Client: The target is a nuclear transport factor 2 family protein from Nocardioides: MSTRSLVERYLDAVNTHDWATLVAVFHPDVTIQHGMTLSTSGRDKAIRLLTAVVAQFAEHEDRPTRFIVEGDSAAVEITFVGTLPDGTEITFPAADVIDTDGERITRVVSWYDTAAVVPQIRKES

The starting antibody Fv is: VH: QVQLVQSGAEVKKPGSSVKVSCKASGYTFTSYAIHWVRQAPGQGLEWMGEIIPKAGVADYNQRFKGRVTITADESTSTAYMELSSLRSEDTAVYYCARLPLIGRLYLDIWGQGTLVTVSS VL: DIVMTQTPLSLSVTPGQPASISCRSSQSLVFATGIDQLHWYLQKPGQSPQLLIYEASKRFSGVPDRFSGSGSGTDFTLKISRVEAEDVGVYYCMQNNFDSLTFGQGTKLEIK

Predicted starting complex, target first:
């Protein structure tokens, strides 16, 4: 499976809550870095982190807008769109850097600016 | 109506095991994680672990050192918590509670609790 | 593990007077999107816990407006502007960092 196809499977699985596919595409020792403060090691914890991130939203989608593929690694520019349970709409840009071993994802790093996100969530103040 | 209904109270001897059930109704079982929280008499709340039912993915509080096993059965919409090698300190009310896989990160519906008494 | 420390552990309040409960975490509770994942629960005598405040300051559906939450990062406060008899019970703060859930020790509120 190509690096791009593997990354597309990963994004689609998160967008559709297909956690079984995440078990299939993640290496058992996969690491996640989510911004500066959240990180996990191991596939079980990675899935818990991702389920917790999406659990904040009634609807959510990472929309890839640009792929840069180099061997077994990719950088992906993403537009996140989502809706909080109260109907508040959230959108912000993000970037994922993803490493693979040719068969499975070994590392996902997601960067985004919380200063772009927090005001949208706390808009009523 | 959304609810979590737990199995009845149990009296157990030290060294034995207990398996508590938590049956969900009124919602899509696979859209929520099920968490287990216990409360010893007169004490606070202690998280034991969770399961994501569709994937069968469980995670545990390491303080139980492998004594706890959490499982789920999609066909019956039921989660289970089994605690082995019981000690008198395990006397507690055991709660299940659900957490949405989408939306907020809080426990919104709790079961009624199951008293497990461990005595010789 | 994240340690959640509540103060006071016990509180005796004259009806109609305010109450304030503090929760301090050993680590920042700011989550991936910048929201504090700090929640407050009330366990009334003989009952299961019930959610009062989520994400530090948001009132859950059906919770009276005399309850309010504030704070960010590591320091959080639950306030009851005028305590009523039905507010008796044990209040818990809780964090969820998706690796574990941790509750504070609880604060018992009594009417004096």
């Amino acid at each position: 499976m190509s690096t791009r196809s593997l990354v597309e499977r990963y994004l689609d699985a998160v967008n559709t809550h297909d956690w079984a596919t995440l078990v299939a595409v993640f290496h058992p020792d996969v690491t996640i870095q989510h911004g500066m403060t959240l990180s996990t090691s191991g596939r079980d914890k990675a899935i818990r982190l991702l389920t917790a991130v999406v659990a904040q939203f009634a609807e959510h989608e990472d929309r890839p807008t640009r792929f840069i593929v180099e061997g077994d690694s990719a950088a992906v520019e993403i537009t996140f769109v989502g809706t909080l349970p109260d109907g508040t709409e959230i959108t912000f840009p993000a970037a994922d850097v993803i490493d693979t071993d040719g068969e499975r994802i070994t590392r996902v790093v997601s960067w985004y600016d919380t200063a772009a996100v927090v005001p949208q969530i706390r808009k009523e103040s | 109506q959304v609810q979590l209904v737990q199995s009845g109270a149990e009296v157990k001897k030290p060294g034995s095991s207990v398996k508590v059930s938590c049956k969900a109704s009124g919602y899509t079982f696979t859209s929520y994680a099920i968490h287990w929280v216990r409360q010893a008499p007169g004490q606070g709340l202690e998280w034991m672990g969770e399961i994501i039912p569709k994937a069968g993915v469980a995670d545990y509080n390491q303080r139980f050192k492998g004594r706890v096993t959490i499982t789920a059965d999609e066909s019956t919409s039921t989660a289970y918590m089994e605690l082995s090698s019981l000690r008198s300190e395990d006397t507690a009310v055991y709660y299940c509670a659900r957490l949405p896989l989408i939306g907020r990160l809080y426990l919104d519906i709790w079961g009624q609790g199951t008293l497990v008494t461990v005595s010789s | 593990d994240i340690v959640m420390t509540q103060t006071p552990l016990s509180l005796s309040v004259t009806p109609g007077q305010p109450a304030s409960i503090s929760c301090r975490s050993s680590q920042s509770l700011v989550f991936a999107t910048g929201i504090d994942q700090l929640h407050w629960y009330l366990q009334k005598p003989g009952q299961s816990p019930q959610l009062l405040i989520y994400e530090a300051s948001k009132r859950f559906s059906g919770v009276p407006d005399r309850f309010s939450g504030s704070g960010s990062g590591t320091d959080f406060t639950l306030k009851i502007s005028r305590v009523e008899a039905e507010d008796v019970g044990v209040y818990y703060c809780m964090q969820n960092n998706f690796d574990s859930l941790t509750f504070g020790q609880g604060t018992k509120l009594e009417i004096k």

Where do they meet?

Consultant: Largely along a target helix. Acidic antibody residues pair with the target's Lys45 and Arg48, the third heavy-chain loop lies against its Ala55 and Phe57, and the first light-chain loop surrounds its Gln56. Numbering is sequential along each chain and follows no antibody scheme. All structures and outcomes here are computed, not measured, and may be mistaken.

Client: The first candidate changes heavy-chain glycine 103 to alanine and light-chain glycine 34 to asparagine. How does it fare?

Consultant: It ranks far worse, so the start remains the incumbent, our best design so far. Both glycines make backbone hydrogen bonds, heavy-chain Gly103 with target Ala55 and Phe57, and light-chain Gly34 with target Arg122. The candidate cannot be placed reliably on the target, so its contacts are unknown. Glycine may permit a loop shape that other residues resist, but either replacement could be responsible.

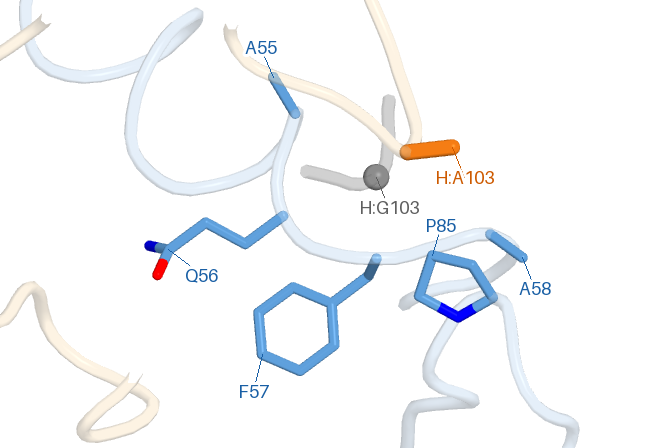
Heavy-chain glycine 103 to alanine near target Ala55 and Phe57, with the old residue gray, the new orange and the target's residues blue. Here and below, any dashes link polar atoms that lie close in one sampled model; some don't hold up in repeat predictions, and the text doesn't count them.

Client: What about light-chain alanine 32 to leucine?

Consultant: It is predicted to be tolerated, with no real gain, and is not kept. Alanine touches target His34, and its backbone bonds to Tyr112; leucine rests against target Leu38 instead. Some packing appears elsewhere, while light-chain Asp36 loses its salt bridge to target Arg122, so gains and losses may cancel.

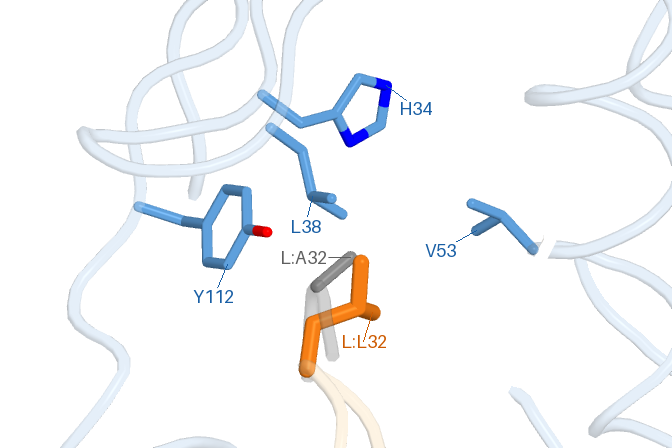
Light-chain alanine 32 to leucine, with target His34, Leu38, Val53 and Tyr112.

Client: And heavy-chain glycine 103 to asparagine, together with heavy-chain arginine 104 to phenylalanine?

Consultant: Computed binding goes down, and the incumbent stays. Both original residues hold target Ala55 backbone to backbone, and the arginine also touches target Pro85. No trustworthy arrangement emerges for the new pair. Both candidates lacking heavy-chain Gly103 rank worse, which suggests that it matters, although neither changes it alone.

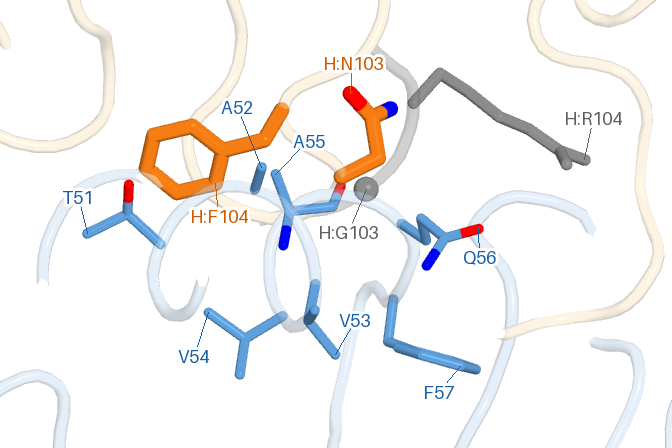
Heavy-chain glycine 103 to asparagine and arginine 104 to phenylalanine, overlaid on the earlier pose beside target Thr51 through Phe57.

Client: Suppose we change heavy-chain lysine 54 to alanine and heavy-chain isoleucine 102 to arginine.

Consultant: That candidate is expected to be a stronger binder and becomes the incumbent, carrying both replacements forward. The lysine has no stable contact, and the alanine only grazes target Trp19. At 102, isoleucine lies against target His17 and Ala58. Arginine keeps the His17 packing and hydrogen-bonds to His17, His60 and the Ala58 backbone. A long hydrogen-bond donor plausibly suits this polar patch, but the credit cannot be divided between the replacements.

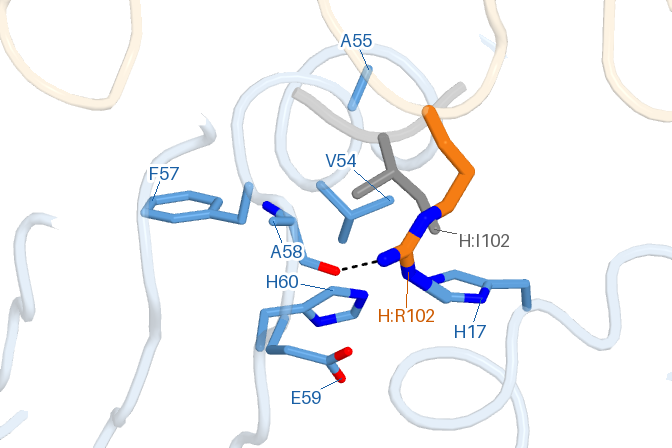
Heavy-chain isoleucine 102 to arginine, with target His17, Ala58, Glu59 and His60.

Client: What does light-chain phenylalanine 98 to glutamine do?

Consultant: It ranks about the same, so phenylalanine stays. The ring's packing against target Leu38, Thr40 and Leu49 disappears, while the backbone hydrogen bond to target Arg48 survives. Apparently the ring contributes less than its contacts suggest.

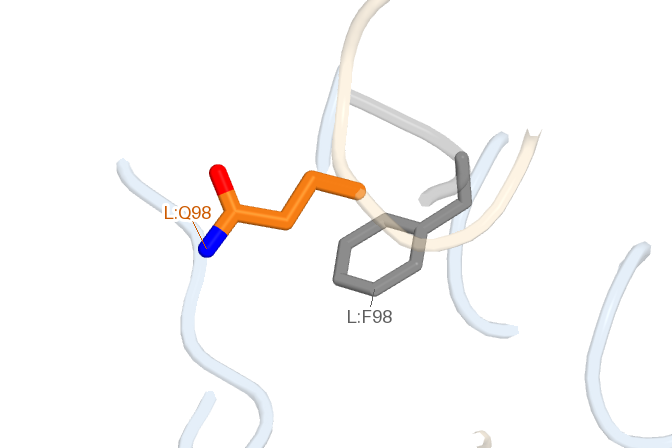
Light-chain phenylalanine 98 to glutamine, with the old binder overlaid on the new pose and no target residue near enough to draw.

Client: How about heavy-chain glutamate 50 to tryptophan?

Consultant: This replacement is predicted to impair binding and is dropped. Glutamate both touches target Arg48 and forms a salt bridge with it. Tryptophan keeps the contact but has no charge, so the lost pairing is the likely cost.

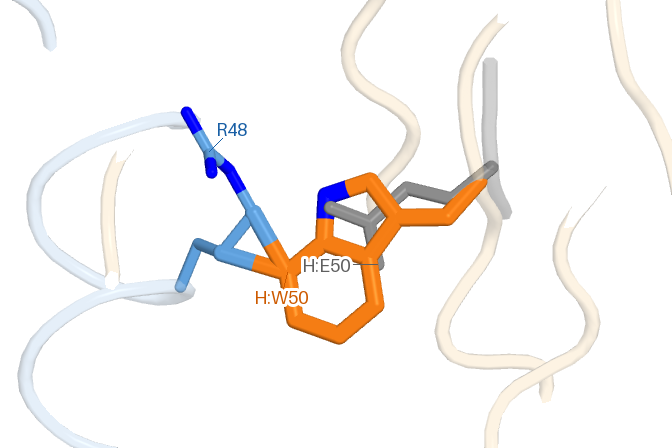
Heavy-chain glutamate 50 to tryptophan beside target Arg48.

Client: And light-chain threonine 33 to phenylalanine?

Consultant: Computed binding goes up, making this the incumbent. Threonine hydrogen-bonds to target Gln56 and touches Phe57 and Ile121. Phenylalanine gives up that bond and settles among target Val53, Phe57, Phe92, Tyr112 and Val117. Filling this hydrophobic, largely aromatic pocket seems worth more than the polar contact. Elsewhere, heavy-chain Arg102 trades its hydrogen bond to target His17 for a salt bridge with target Glu59.

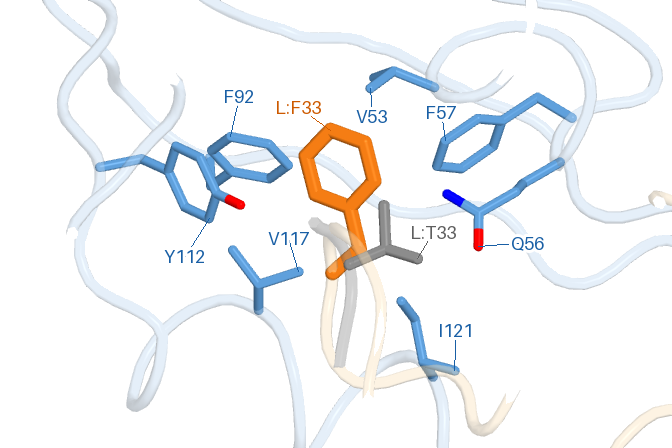
Light-chain threonine 33 to phenylalanine, with target Val53, Phe57, Phe92, Tyr112 and Val117.

Client: What happens with light-chain phenylalanine 98 to histidine?

Consultant: Computed binding is essentially unchanged, and the incumbent stands. Histidine keeps the backbone bond to target Arg48 and the contact with Leu49, but loses Thr40. As with glutamine, the side chain's identity appears to matter little.

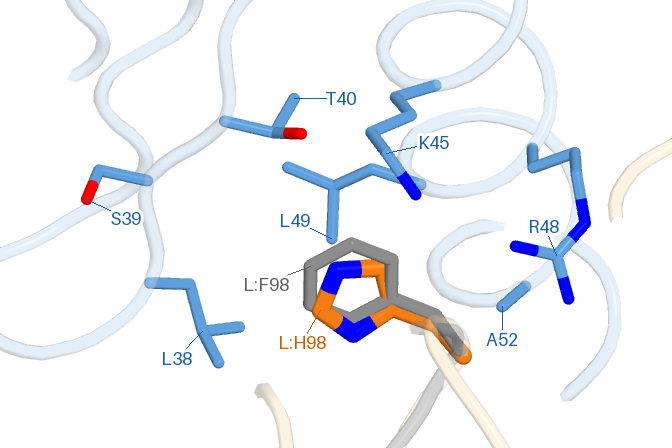
Light-chain phenylalanine 98 to histidine near target Thr40, Arg48 and Leu49.

Client: Take heavy-chain arginine 102 to threonine with light-chain alanine 32 to proline.

Consultant: The pair is predicted to be severely damaging, and neither is kept. Threonine merely brushes target Thr51 and Ala55, losing arginine's hold on His17, Ala58 and Glu59. Proline adds packing against target His34 and Leu38, but alanine's backbone bond to Gln56 goes, perhaps because proline has no amide hydrogen. Heavy-chain Asp59 also loses its salt bridge to target Arg48. Either replacement, or both, could explain the drop.

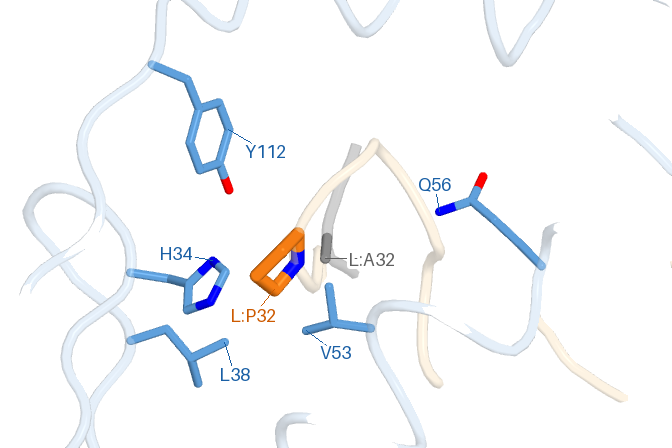
Light-chain alanine 32 to proline, with target His34, Leu38, Val53 and Gln56.

Client: What of heavy-chain aspartate 59 to serine plus heavy-chain leucine 105 to tryptophan?

Consultant: Together they are predicted to be tolerated, ranking about level with the incumbent, which stays. Serine still touches target Arg48 but forfeits the salt bridges to it and Lys45. Tryptophan covers target Ala52 and Ala55 as leucine does, exchanging Gln56 for Thr51. The larger ring might offset the lost charge, or both changes might be minor.

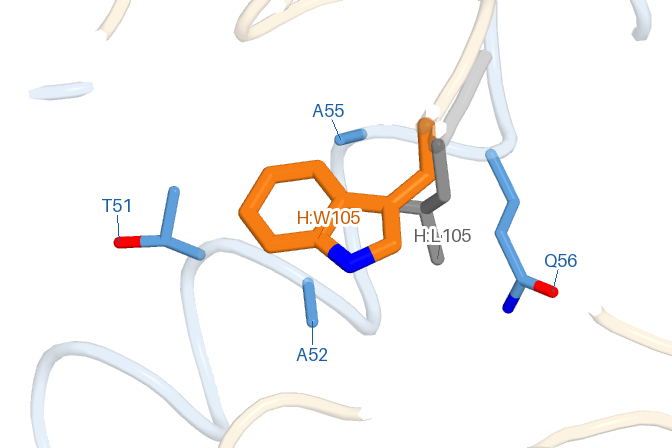
Heavy-chain leucine 105 to tryptophan, with target Thr51, Ala52, Ala55 and Gln56.

Client: And light-chain glutamine 37 to tyrosine?

Consultant: This candidate is expected to be a much weaker binder, so glutamine remains. Its hydrogen bond to target Gln56 gives way to glancing contact with Ala52 and Gln56. Heavy-chain Ile52 and Val57 also lose packing against the target helix, suggesting that the bulky ring disturbs how the antibody sits.

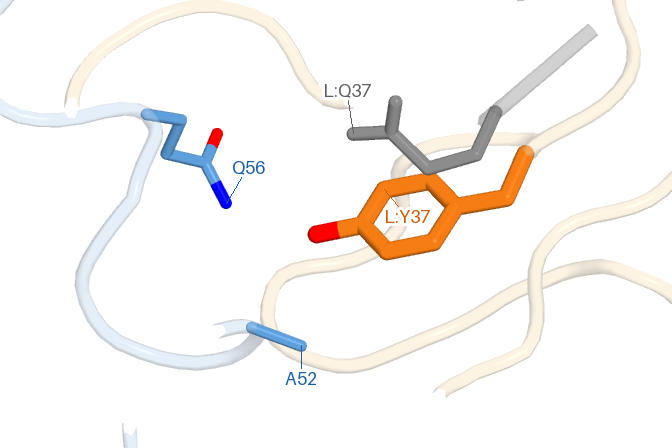
Light-chain glutamine 37 to tyrosine beside target Ala52 and Gln56.

Client: How does heavy-chain arginine 102 to asparagine fare?

Consultant: It ranks far worse and is set aside. Asparagine hardly reaches target Ala55, and the contacts with His17, Ala58 and Glu59 vanish. Neighbouring heavy-chain Gly103 loses its backbone bond to target Phe57 too. This replacement isolates position 102, and suggests that polarity is insufficient without arginine's reach or charge.

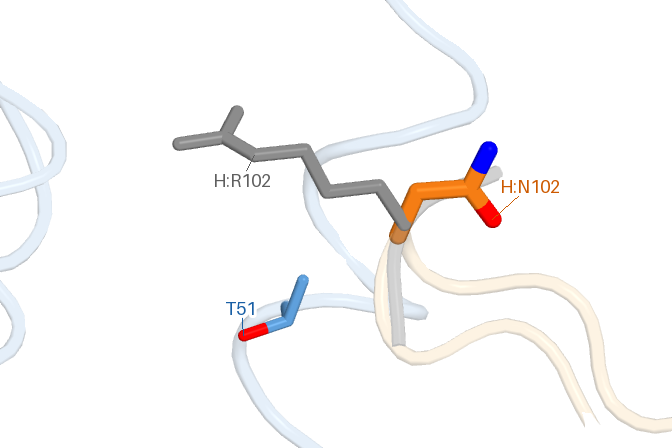
Heavy-chain arginine 102 to asparagine near target Thr51, with the old binder overlaid on the new pose.

Client: Consider heavy-chain glutamate 50 to methionine with light-chain aspartate 99 to tryptophan.

Consultant: Computed binding goes down, leaving the incumbent in place. The glutamate's salt bridge to target Arg48 and the aspartate's to Lys45 both disappear. Methionine scarcely meets Arg48, while tryptophan lies against target Arg48, Thr51 and Ala52, hydrogen-bonding to Thr51 and the Arg48 backbone. Heavy-chain Ile52 and Asp59 lose contacts as well. The new interactions apparently cannot repay these losses, though neither replacement can be blamed alone.

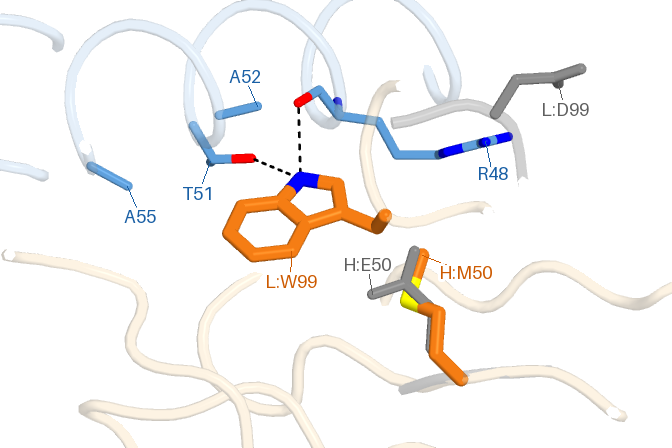
Light-chain aspartate 99 to tryptophan and heavy-chain glutamate 50 to methionine near target Arg48, Thr51 and Ala52, with the old binder overlaid on the new pose.

Client: What about heavy-chain arginine 104 to glycine?

Consultant: It is predicted to improve binding greatly, and the candidate becomes the incumbent. Glycine keeps the backbone bond to target Ala55 and gives up the contact with Pro85. Elsewhere, light-chain Phe98 gains packing against target Arg48, and heavy-chain Leu101 leaves target Thr51. These contacts do not explain so large a gain. Possibly glycine lets the loop adopt its bound shape with less strain.

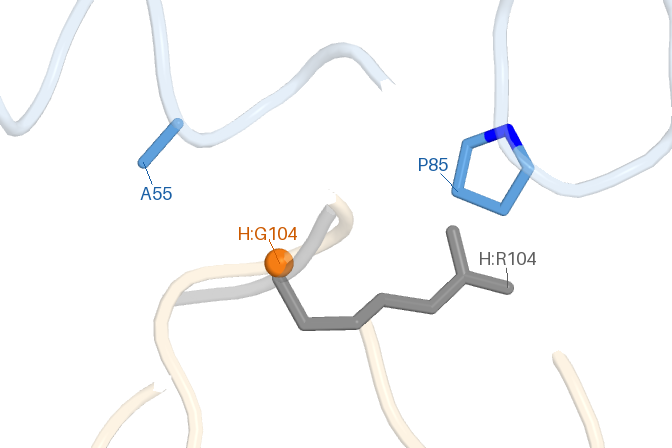
Heavy-chain arginine 104 to glycine, with target Ala55 and Pro85.

Client: Which design is best overall?

Consultant: This incumbent, which ranks far better than the start and has a confidently predicted interface. It carries heavy-chain lysine 54 to alanine, isoleucine 102 to arginine and arginine 104 to glycine, plus light-chain threonine 33 to phenylalanine.

Its sequence is: VH: QVQLVQSGAEVKKPGSSVKVSCKASGYTFTSYAIHWVRQAPGQGLEWMGEIIPAAGVADYNQRFKGRVTITADESTSTAYMELSSLRSEDTAVYYCARLPLRGGLYLDIWGQGTLVTVSS VL: DIVMTQTPLSLSVTPGQPASISCRSSQSLVFAFGIDQLHWYLQKPGQSPQLLIYEASKRFSGVPDRFSGSGSGTDFTLKISRVEAEDVGVYYCMQNNFDSLTFGQGTKLEIK

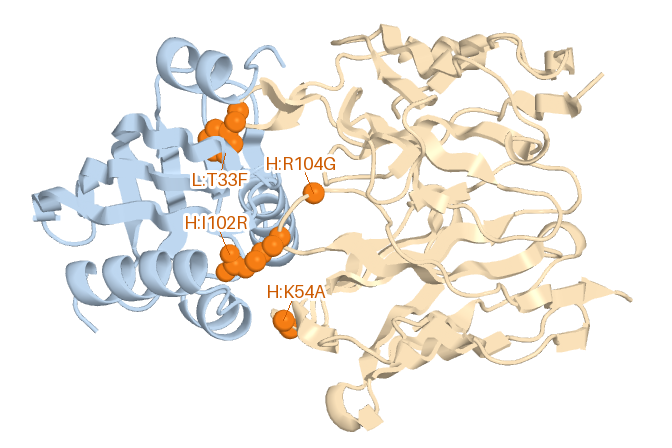
The whole final complex, with the target pale blue, the binder pale orange and side chains that differ from the start as orange spheres.

Client: So what does this target want from a binder?

Consultant: The predictions favor a long, positive side chain at heavy-chain 102, reaching target His17, Ala58 and Glu59, followed by glycines at 103 and 104 that meet the target backbone. They favor an aromatic ring at light-chain 33 for the hydrophobic pocket, glutamine at light-chain 37 for target Gln56, and an acid at heavy-chain 50 for target Arg48. Light-chain Gly34 and Asp99 seem worth keeping, although their evidence, like that for heavy-chain Gly103, comes only from paired replacements.

Light-chain 98 accepts glutamine or histidine, and light-chain 32 accepts leucine. The predictions argue against shortening heavy-chain Arg102, adding side chains to those loop glycines, or trading the polar contacts of heavy-chain Glu50 and light-chain Gln37 for bulk.